User: How can a nanobody grip a sheet where aromatic side chains lie among charged ones? The target is a CHC2 zinc finger domain-containing protein from Bacteroidales.

Target: MERTEIDAMRHIPLADFLARLGHEPVRRSGNELWYRAPYRNERTPSFRVNVAKQLWYDFGTGKGGDIFTLAGEFIGSNDFMEQVKFIAETANMPMPVPEVSKPTFLPKPSEPAFEGVEA

Starting nanobody: QVQLQESGGGLVQPGGSLRLSCAASGRLSSNYVTSWFRQAPGKEREFVAVADFRAGAAFYADSVQGRFTVSRDDAKNTVYLQMNSLKPEDTAVYYCAITLFDEGFTRSTYWGQGTQVTVSA

In silico complex, binder last:
């Protein structure tokens, strides 16, 4: 997997990704887009995308993250390569090729810089 | 760190009203989101409402739309759930949750311990 391909996926706007999957926001408030949760059966707009930070948060479940974790919710998988594959298929990007010589550093799948600490 | 205490639950007749309070004992930033949940015995927890007061956005479950309203009093560090036209199916333990969004680094969710609401004749 080339790091530049993963970095390109991080720049795909969450709203564009969701739109390709058939989901449109129900309201906009500044930098926040509110959706019905796109990966679970919820009618209340409890899912929020911040367009400036390109982070999502689901207030119904307490989950949040970047495009990779969002892909994980759609496919039910924490496997980063499965998440990458789904994003590539959705965005019509080339499928990343597994590198025979593993990169010494991979970008983290979670972007939000939250420490993964939940109170 | 933030500790939340719900209050204002109780027994009320159908058609009645209650106001639940969710008082925070720690510092709240100006950028937080409040969520309310409820859980009836033997049922899964149900999402009731979410409010982002800074953005002026609030959303409610279909079952409570038009009857419940979320509000706040920043001076008292307290969030409220006003419940009107109560029905027996609103009977549950109600929980508040507050999610703080710090300047770009962390987000933390704090939960109250719940308050019982019972709607019966």
């Amino acid at each position: 997997m080339e790091r530049t391909e993963i970095d390109a996926m991080r720049h795909i706007p969450l709203a564009d990704f969701l739109a390709r999957l058939g989901h449109e926001p129900v309201r906009r408030s500044g930098n926040e887009l509110w959706y019905r949760a796109p990966y679970r059966n919820e009618r209340t707009p409890s899912f929020r995308v911040n367009v400036a930070k390109q982070l999502w948060y689901d207030f119904g479940t307490g989950k949040g993250g970047d495009i990779f974790t969002l892909a994980g919710e759609f496919i039910g998988s924490n496997d980063f390569m499965e998440q990458v594959k789904f994003i590539a298929e959705t965005a019509n990007m080339p499928m990343p090729v597994p590198e025979v010589s593993k990169p010494t550093f991979l970008p983290k799948p979670s972007e939000p810089a939250f420490e993964g600490v939940e109170a | 760190q933030v500790q939340l205490q719900e209050s204002g639950g109780g027994l009320v007749q159908p058609g009645g009203s209650l106001r639940l309070s969710c008082a925070a004992s720690g510092r709240l930033s100006s950028n937080y989101v409040t969520s309310w949940f409820r859980q009836a015995p033997g049922k899964e927890r149900e999402f009731v409402a979410v409010a982002d007061f800074r953005a002026g956005a609030a959303f409610y479950a279909d079952s409570v739309q038009g009857r419940f309203t979320v509000s706040r009093d920043d001076a008292k560090n307290t969030v409220y759930l006003q419940m009107n036209s109560l029905k027996p199916e609103d009977t549950a333990v109600y929980y508040c949750a507050i999610t703080l969004f710090d300047e770009g680094f962390t987000r933390s969710t704090y939960w109250g311990q719940g308050t019982q609401v019972t709607v019966s004749a």

Advisor: It has to cover the rings while accommodating the charges. All structures and binding outcomes here are computed, not measured. Numbering is sequential along each chain, not by antibody convention.

User: The first trial is Gly104→Asp in CDR3, where glycine grazes target Lys53. Does it do anything to binding?

Advisor: Not really, it's predicted to be neutral. Aspartate finds no steady partner, and binder Arg107 loses contact with target Phe114. The starting design remains the current lead.

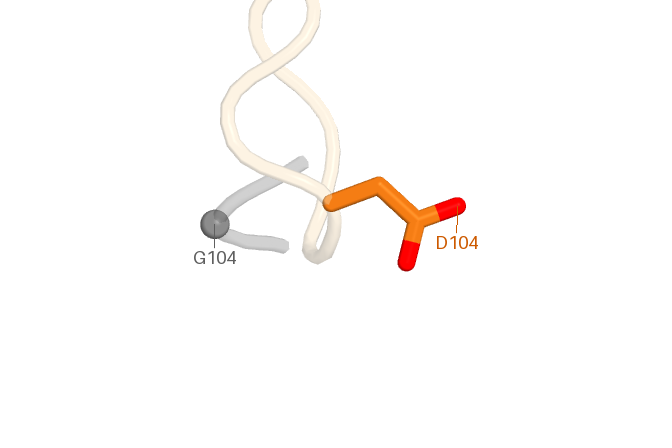
Gly104→Asp, with no target residue near enough to draw; close-ups show old side chains gray, new ones orange and target residues blue. Each close-up shows one of several predicted models, with close polar atoms joined by dashes; the description keeps to bonds found in a majority of the models.

User: Ser35 in CDR1 brushes target Phe59. After Ser35→Lys, how well does the nanobody bind?

Advisor: Far less well, the prediction says. No reliable pose emerges, perhaps because a long, charged chain cannot fit beside that ring.

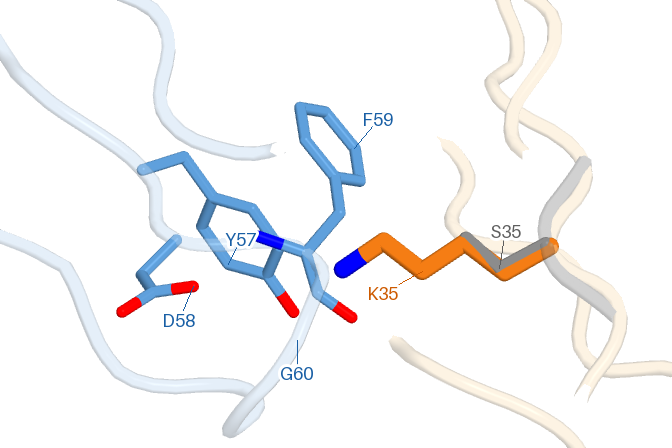
Ser35→Lys, overlaid on the earlier pose near target Tyr57, Asp58, Phe59 and Gly60.

User: Phe101 in CDR3 rests against target Arg48, Tyr57 and Phe59. Where does Phe101→Asn land relative to the current lead?

Advisor: Below it in predicted binding, with uncertain placement. A small amide probably cannot replace the ring's broad nonpolar contact.

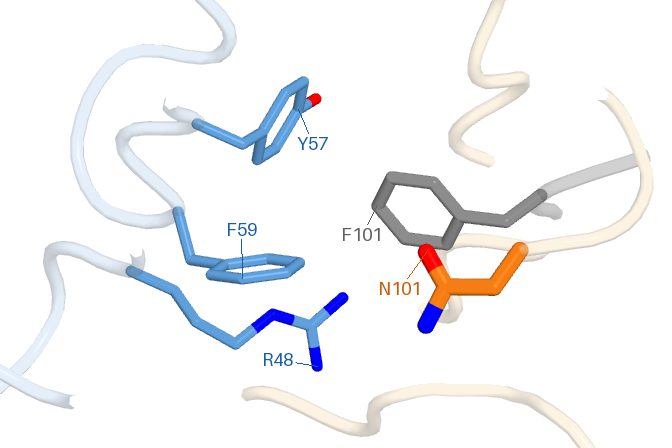
Phe101→Asn with target Arg48, Tyr57 and Phe59.

User: Would Phe101→Tyr at that same spot, plus Thr109→Ala, bind less well? Thr109 hydrogen-bonds to target Tyr57.

Advisor: Yes, much less well by prediction, and without a dependable pose. The added hydroxyl may fit poorly, or the missing one may matter; the pair cannot tell us which.

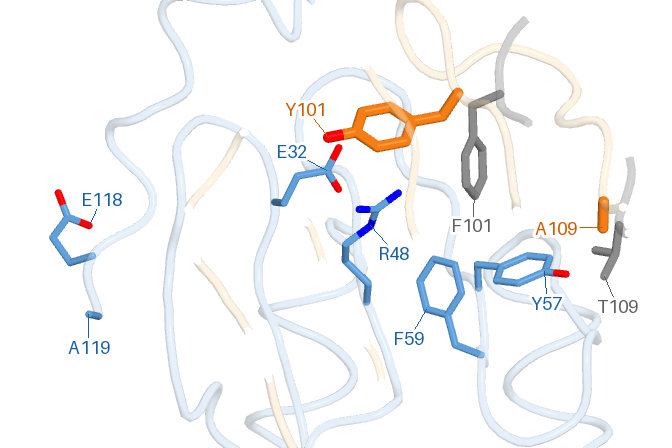
Phe101→Tyr and Thr109→Ala, with target residues including Arg48, Tyr57 and Phe59.

User: Binder Phe59 in CDR2 touches target Arg27, Trp34 and Pro45, while binder Thr99 meets target Tyr57 and Phe59. Is Phe59→Tyr with Thr99→Val bad news?

Advisor: Yes, predicted binding suffers badly, and the model cannot settle on a pose. One substitution adds a hydroxyl and the other removes one, but neither can be blamed individually.

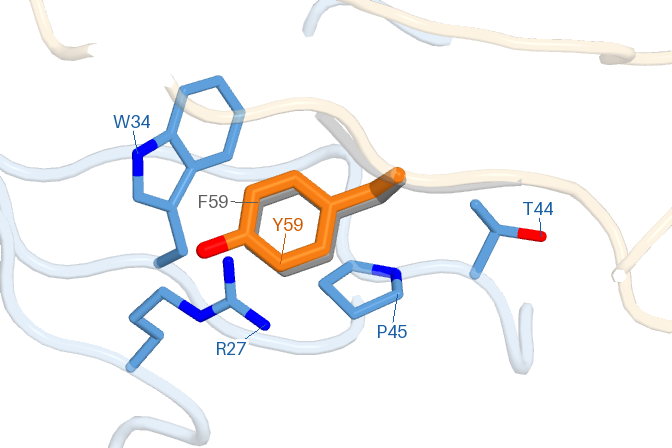
Phe59→Tyr, overlaid on the earlier pose near target Arg27, Trp34, Thr44 and Pro45.

User: Does Phe59→Ile alone, against those same neighbors, change binding?

Advisor: Yes, it is predicted to weaken it sharply, leaving no trustworthy pose. Isoleucine is hydrophobic but branched, which suggests that the flat ring's shape matters.

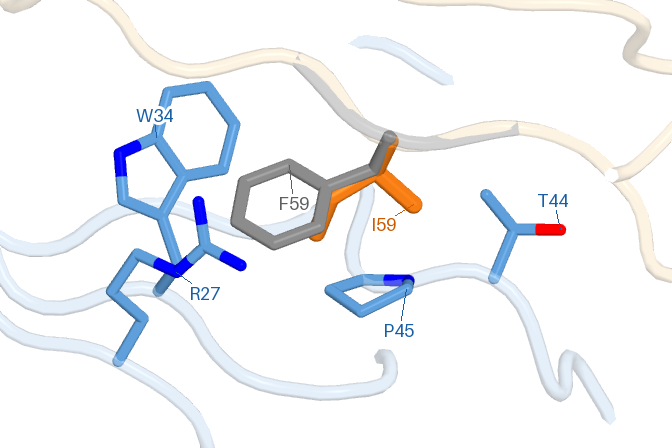
Phe59→Ile, overlaid on the earlier pose near target Arg27, Trp34, Thr44 and Pro45.

User: Ala57 in CDR2 lies against target Trp34. How does binding look after Ala57→Trp?

Advisor: Much poorer in the model, with no convincing arrangement. An indole may be too bulky where a methyl already reaches the target.

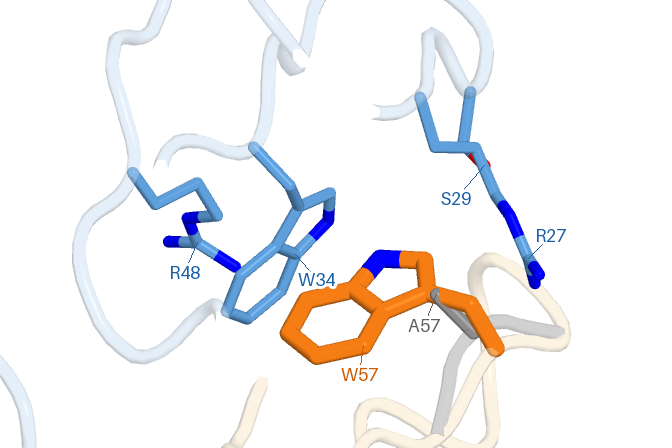
Ala57→Trp, overlaid on the earlier pose near target Arg27, Ser29, Trp34 and Arg48.

User: Val50 in CDR2 contacts target Trp34 and Phe59. Where does Val50→Met land?

Advisor: Far below the current lead in predicted binding. Its placement is unresolved; the longer chain plausibly crowds the rings that valine fits against.

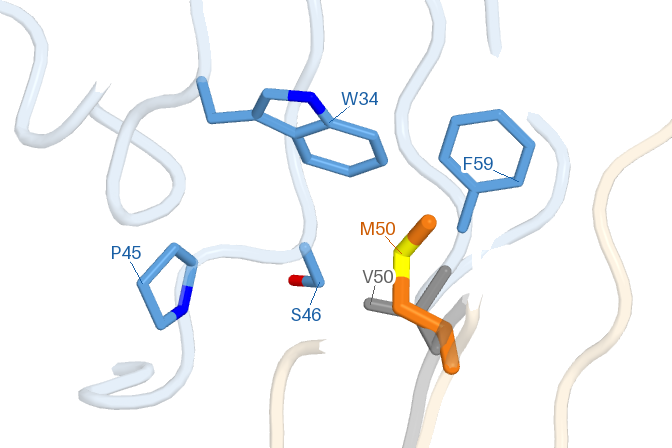
Val50→Met, overlaid on the earlier pose near target Trp34, Pro45, Ser46 and Phe59.

User: Binder Asp52 forms a salt bridge with target Arg48, close to the like-charged target Glu32. Binder Arg107 leans on target Tyr57 and Phe114. Would Asp52→Gln with Arg107→Phe bind less well?

Advisor: Yes, far less well in the prediction, which yields no credible pose. Losing the salt bridge could be responsible, as could a rigid ring at 107.

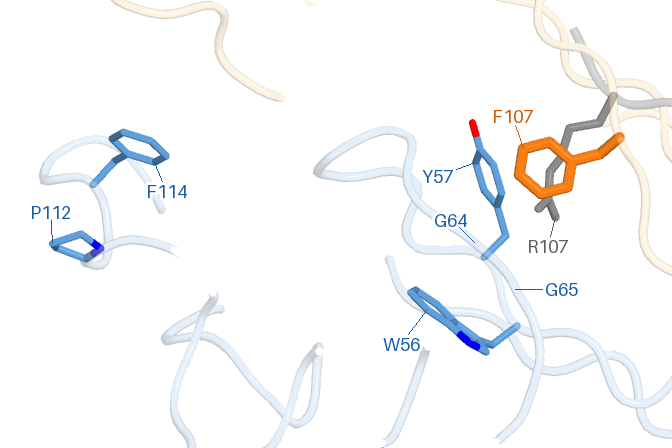
Arg107→Phe, with target residues including Trp56, Tyr57 and Phe114.

User: Back to the serine skimming target Phe59: is Ser35→Arg bad news?

Advisor: Yes, predicted binding falls steeply, again without a settled pose. As with lysine, length, positive charge or both seem unwelcome.

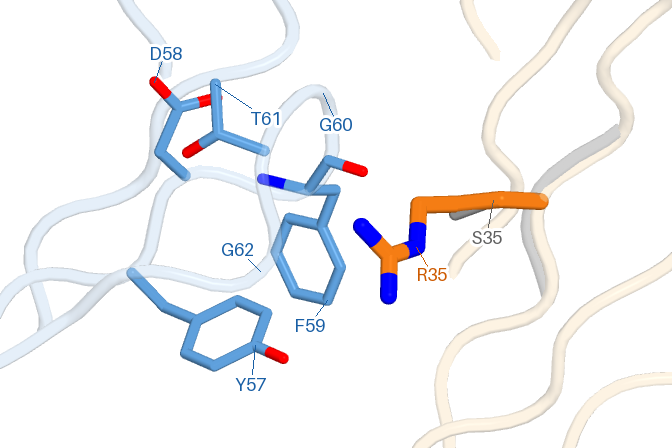
Ser35→Arg, overlaid on the earlier pose near target residues including Asp58, Phe59 and Gly60.

User: Does Arg107→Gly do anything, given arginine's contacts with target Tyr57 and Phe114?

Advisor: Yes, it greatly strengthens predicted binding and becomes the current lead. Glycine only grazes target Tyr57, so contacts don't explain the gain. Removing a bulky, charged chain may let CDR3 settle better.

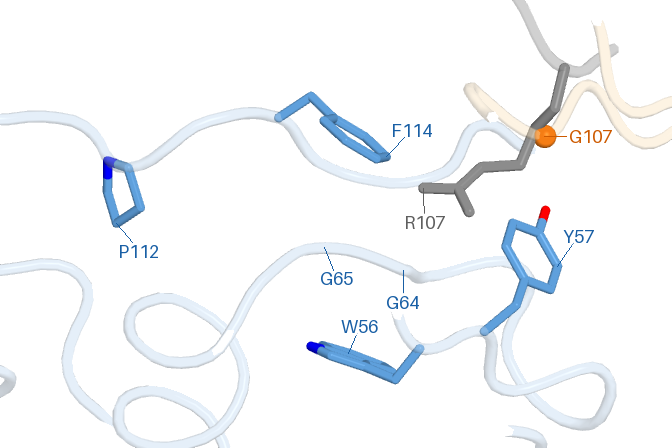
Arg107→Gly, with target residues including Trp56, Tyr57 and Phe114.

User: In this lead, Phe105 in CDR3 touches target Asn50 and Lys53. How well does it bind after Phe105→Gln?

Advisor: About as well as before, by prediction. The pose shifts, and glutamine just brushes target Leu55. Phenylalanine apparently contributes little here, though the current lead keeps it.

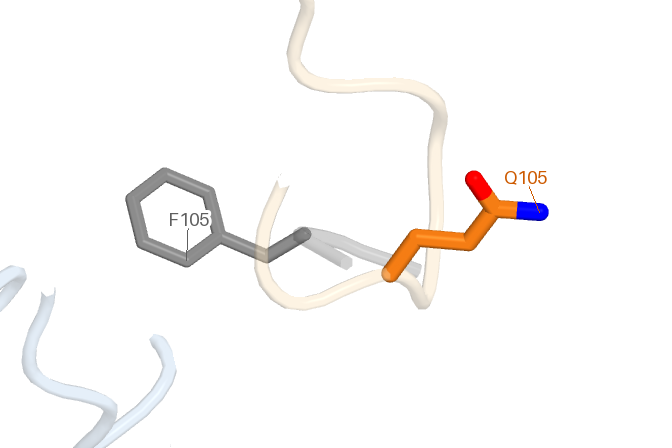
Phe105→Gln, with the old binder overlaid on the new pose and no target residue near enough to draw.

User: Binder Ala57 sits on target Trp34, and Gly107 skims target Tyr57. Where does Ala57→Pro with Gly107→Pro land?

Advisor: Above the current lead in predicted binding, so both are carried forward. The backbones of binder Pro57 and Ala55 hydrogen-bond to target Arg27, Pro107 nestles against target Tyr57, and binder Phe59 reaches target Val26. Compact prolines may steady the loops, but their shares of the gain are unknown.

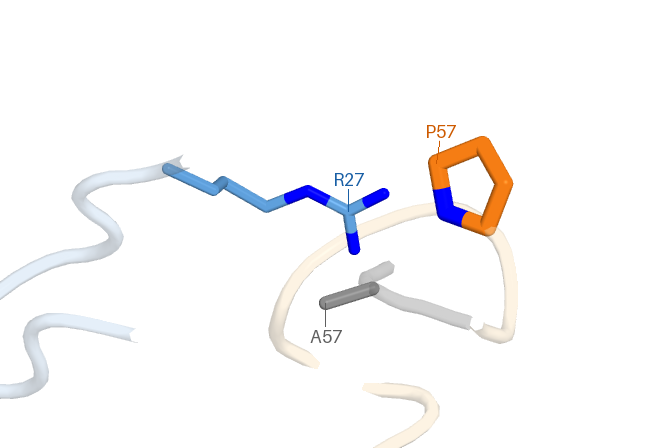
Ala57→Pro near target Arg27, with the old binder overlaid on the new pose.

User: Binder Phe59 now covers target Val26, Arg27, Trp34 and Pro45. Would Phe59→Asp bind less well?

Advisor: Yes, the predicted loss is large. Aspartate forms a salt bridge with target Arg27 and keeps Pro45, while binder Ala55 gains a backbone hydrogen bond to target Ser29. But the Val26 and Trp34 contacts go, and binder Phe47, Pro57 and Phe101 lose target Gly60, Arg27 and Arg48, respectively. A charge pair seems a poor substitute for the ring's packing.

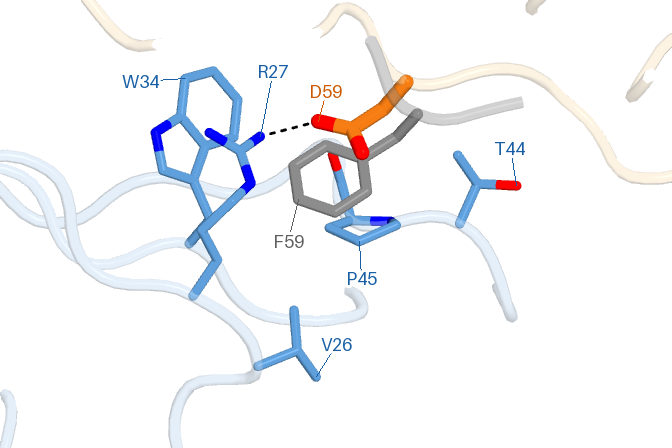
Phe59→Asp with target Val26, Arg27, Trp34, Thr44 and Pro45.

User: Binder Phe105 currently meets target Asn50, Lys53 and Leu55. Is Phe105→Trp bad news?

Advisor: No, predicted binding rises, making this the current lead. Tryptophan keeps those neighbors, extends to target Glu32, Arg48, Trp56 and Tyr57, and hydrogen-bonds to Glu32. Since glutamine merely matches phenylalanine, the gain probably comes from the indole's reach combined with its NH donor.

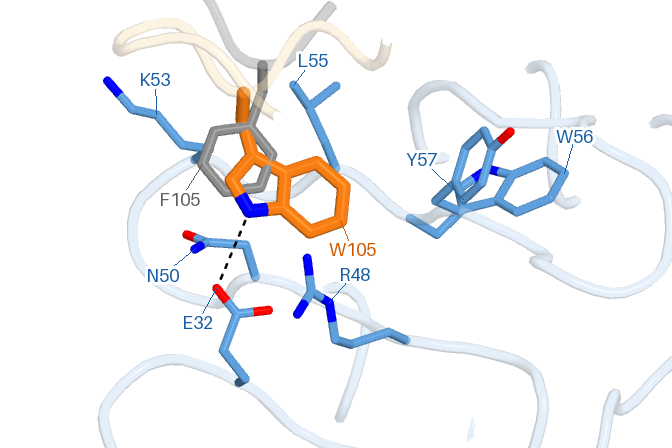
Phe105→Trp with target Glu32, Arg48, Asn50, Lys53, Leu55, Trp56 and Tyr57.

User: Binder Asp52 rests on target Trp34 and pairs with target Arg48. Does Asp52→Asn affect binding?

Advisor: Yes, it greatly weakens predicted binding. Asparagine makes only glancing contact with target Glu32, Trp34 and Arg48. Binder Ala55 loses its bond to target Arg27, and Trp105 lets go of target Glu32. With shape nearly unchanged, the missing charge is the likely cause, consistent with the earlier glutamine pair.

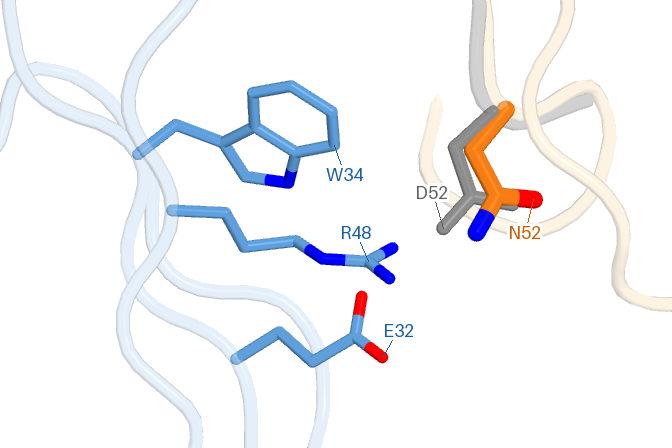
Asp52→Asn with target Glu32, Trp34 and Arg48.

User: Which design is best overall?

Advisor: The one carrying Ala57→Pro, Phe105→Trp and Arg107→Pro, the last reached through glycine. It is predicted to bind far better than the start, with a confidently modelled interface.

Final nanobody: QVQLQESGGGLVQPGGSLRLSCAASGRLSSNYVTSWFRQAPGKEREFVAVADFRAGPAFYADSVQGRFTVSRDDAKNTVYLQMNSLKPEDTAVYYCAITLFDEGWTPSTYWGQGTQVTVSA

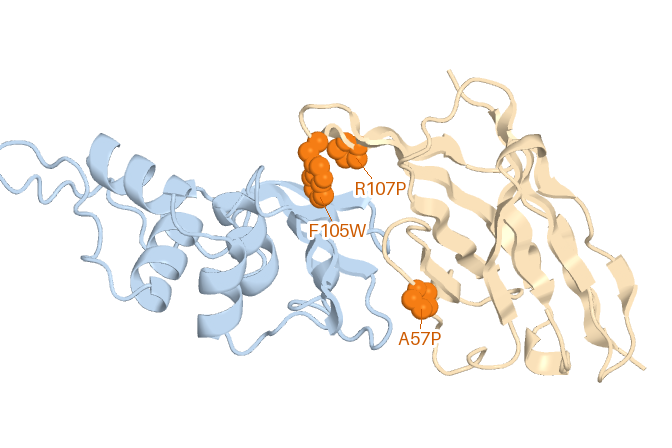
The final complex, target pale blue and binder pale orange, with side chains that differ from the start as orange spheres.

User: What does this target want from a binder?

Advisor: The predictions favor close packing over its aromatic residues: binder Phe59 against target Trp34 and Arg27, compact Val50 against target Trp34 and Phe59, and Phe101 against target Arg48, Tyr57 and Phe59. They also favor a negative charge at binder 52 for target Arg48, and tryptophan at 105 reaching target Glu32. Position 107 does well with glycine, or with proline alongside Pro57.

Binder Thr99 and Thr109 contact target Tyr57 but are never changed alone, and the framework contacts, including binder Asp62 with target Arg43, are untested. On the binder, the predictions argue against long positive chains at 35, extra bulk at 50, tryptophan at 57, arginine at 107, neutralizing 52, and giving up the rings at 59 or 101.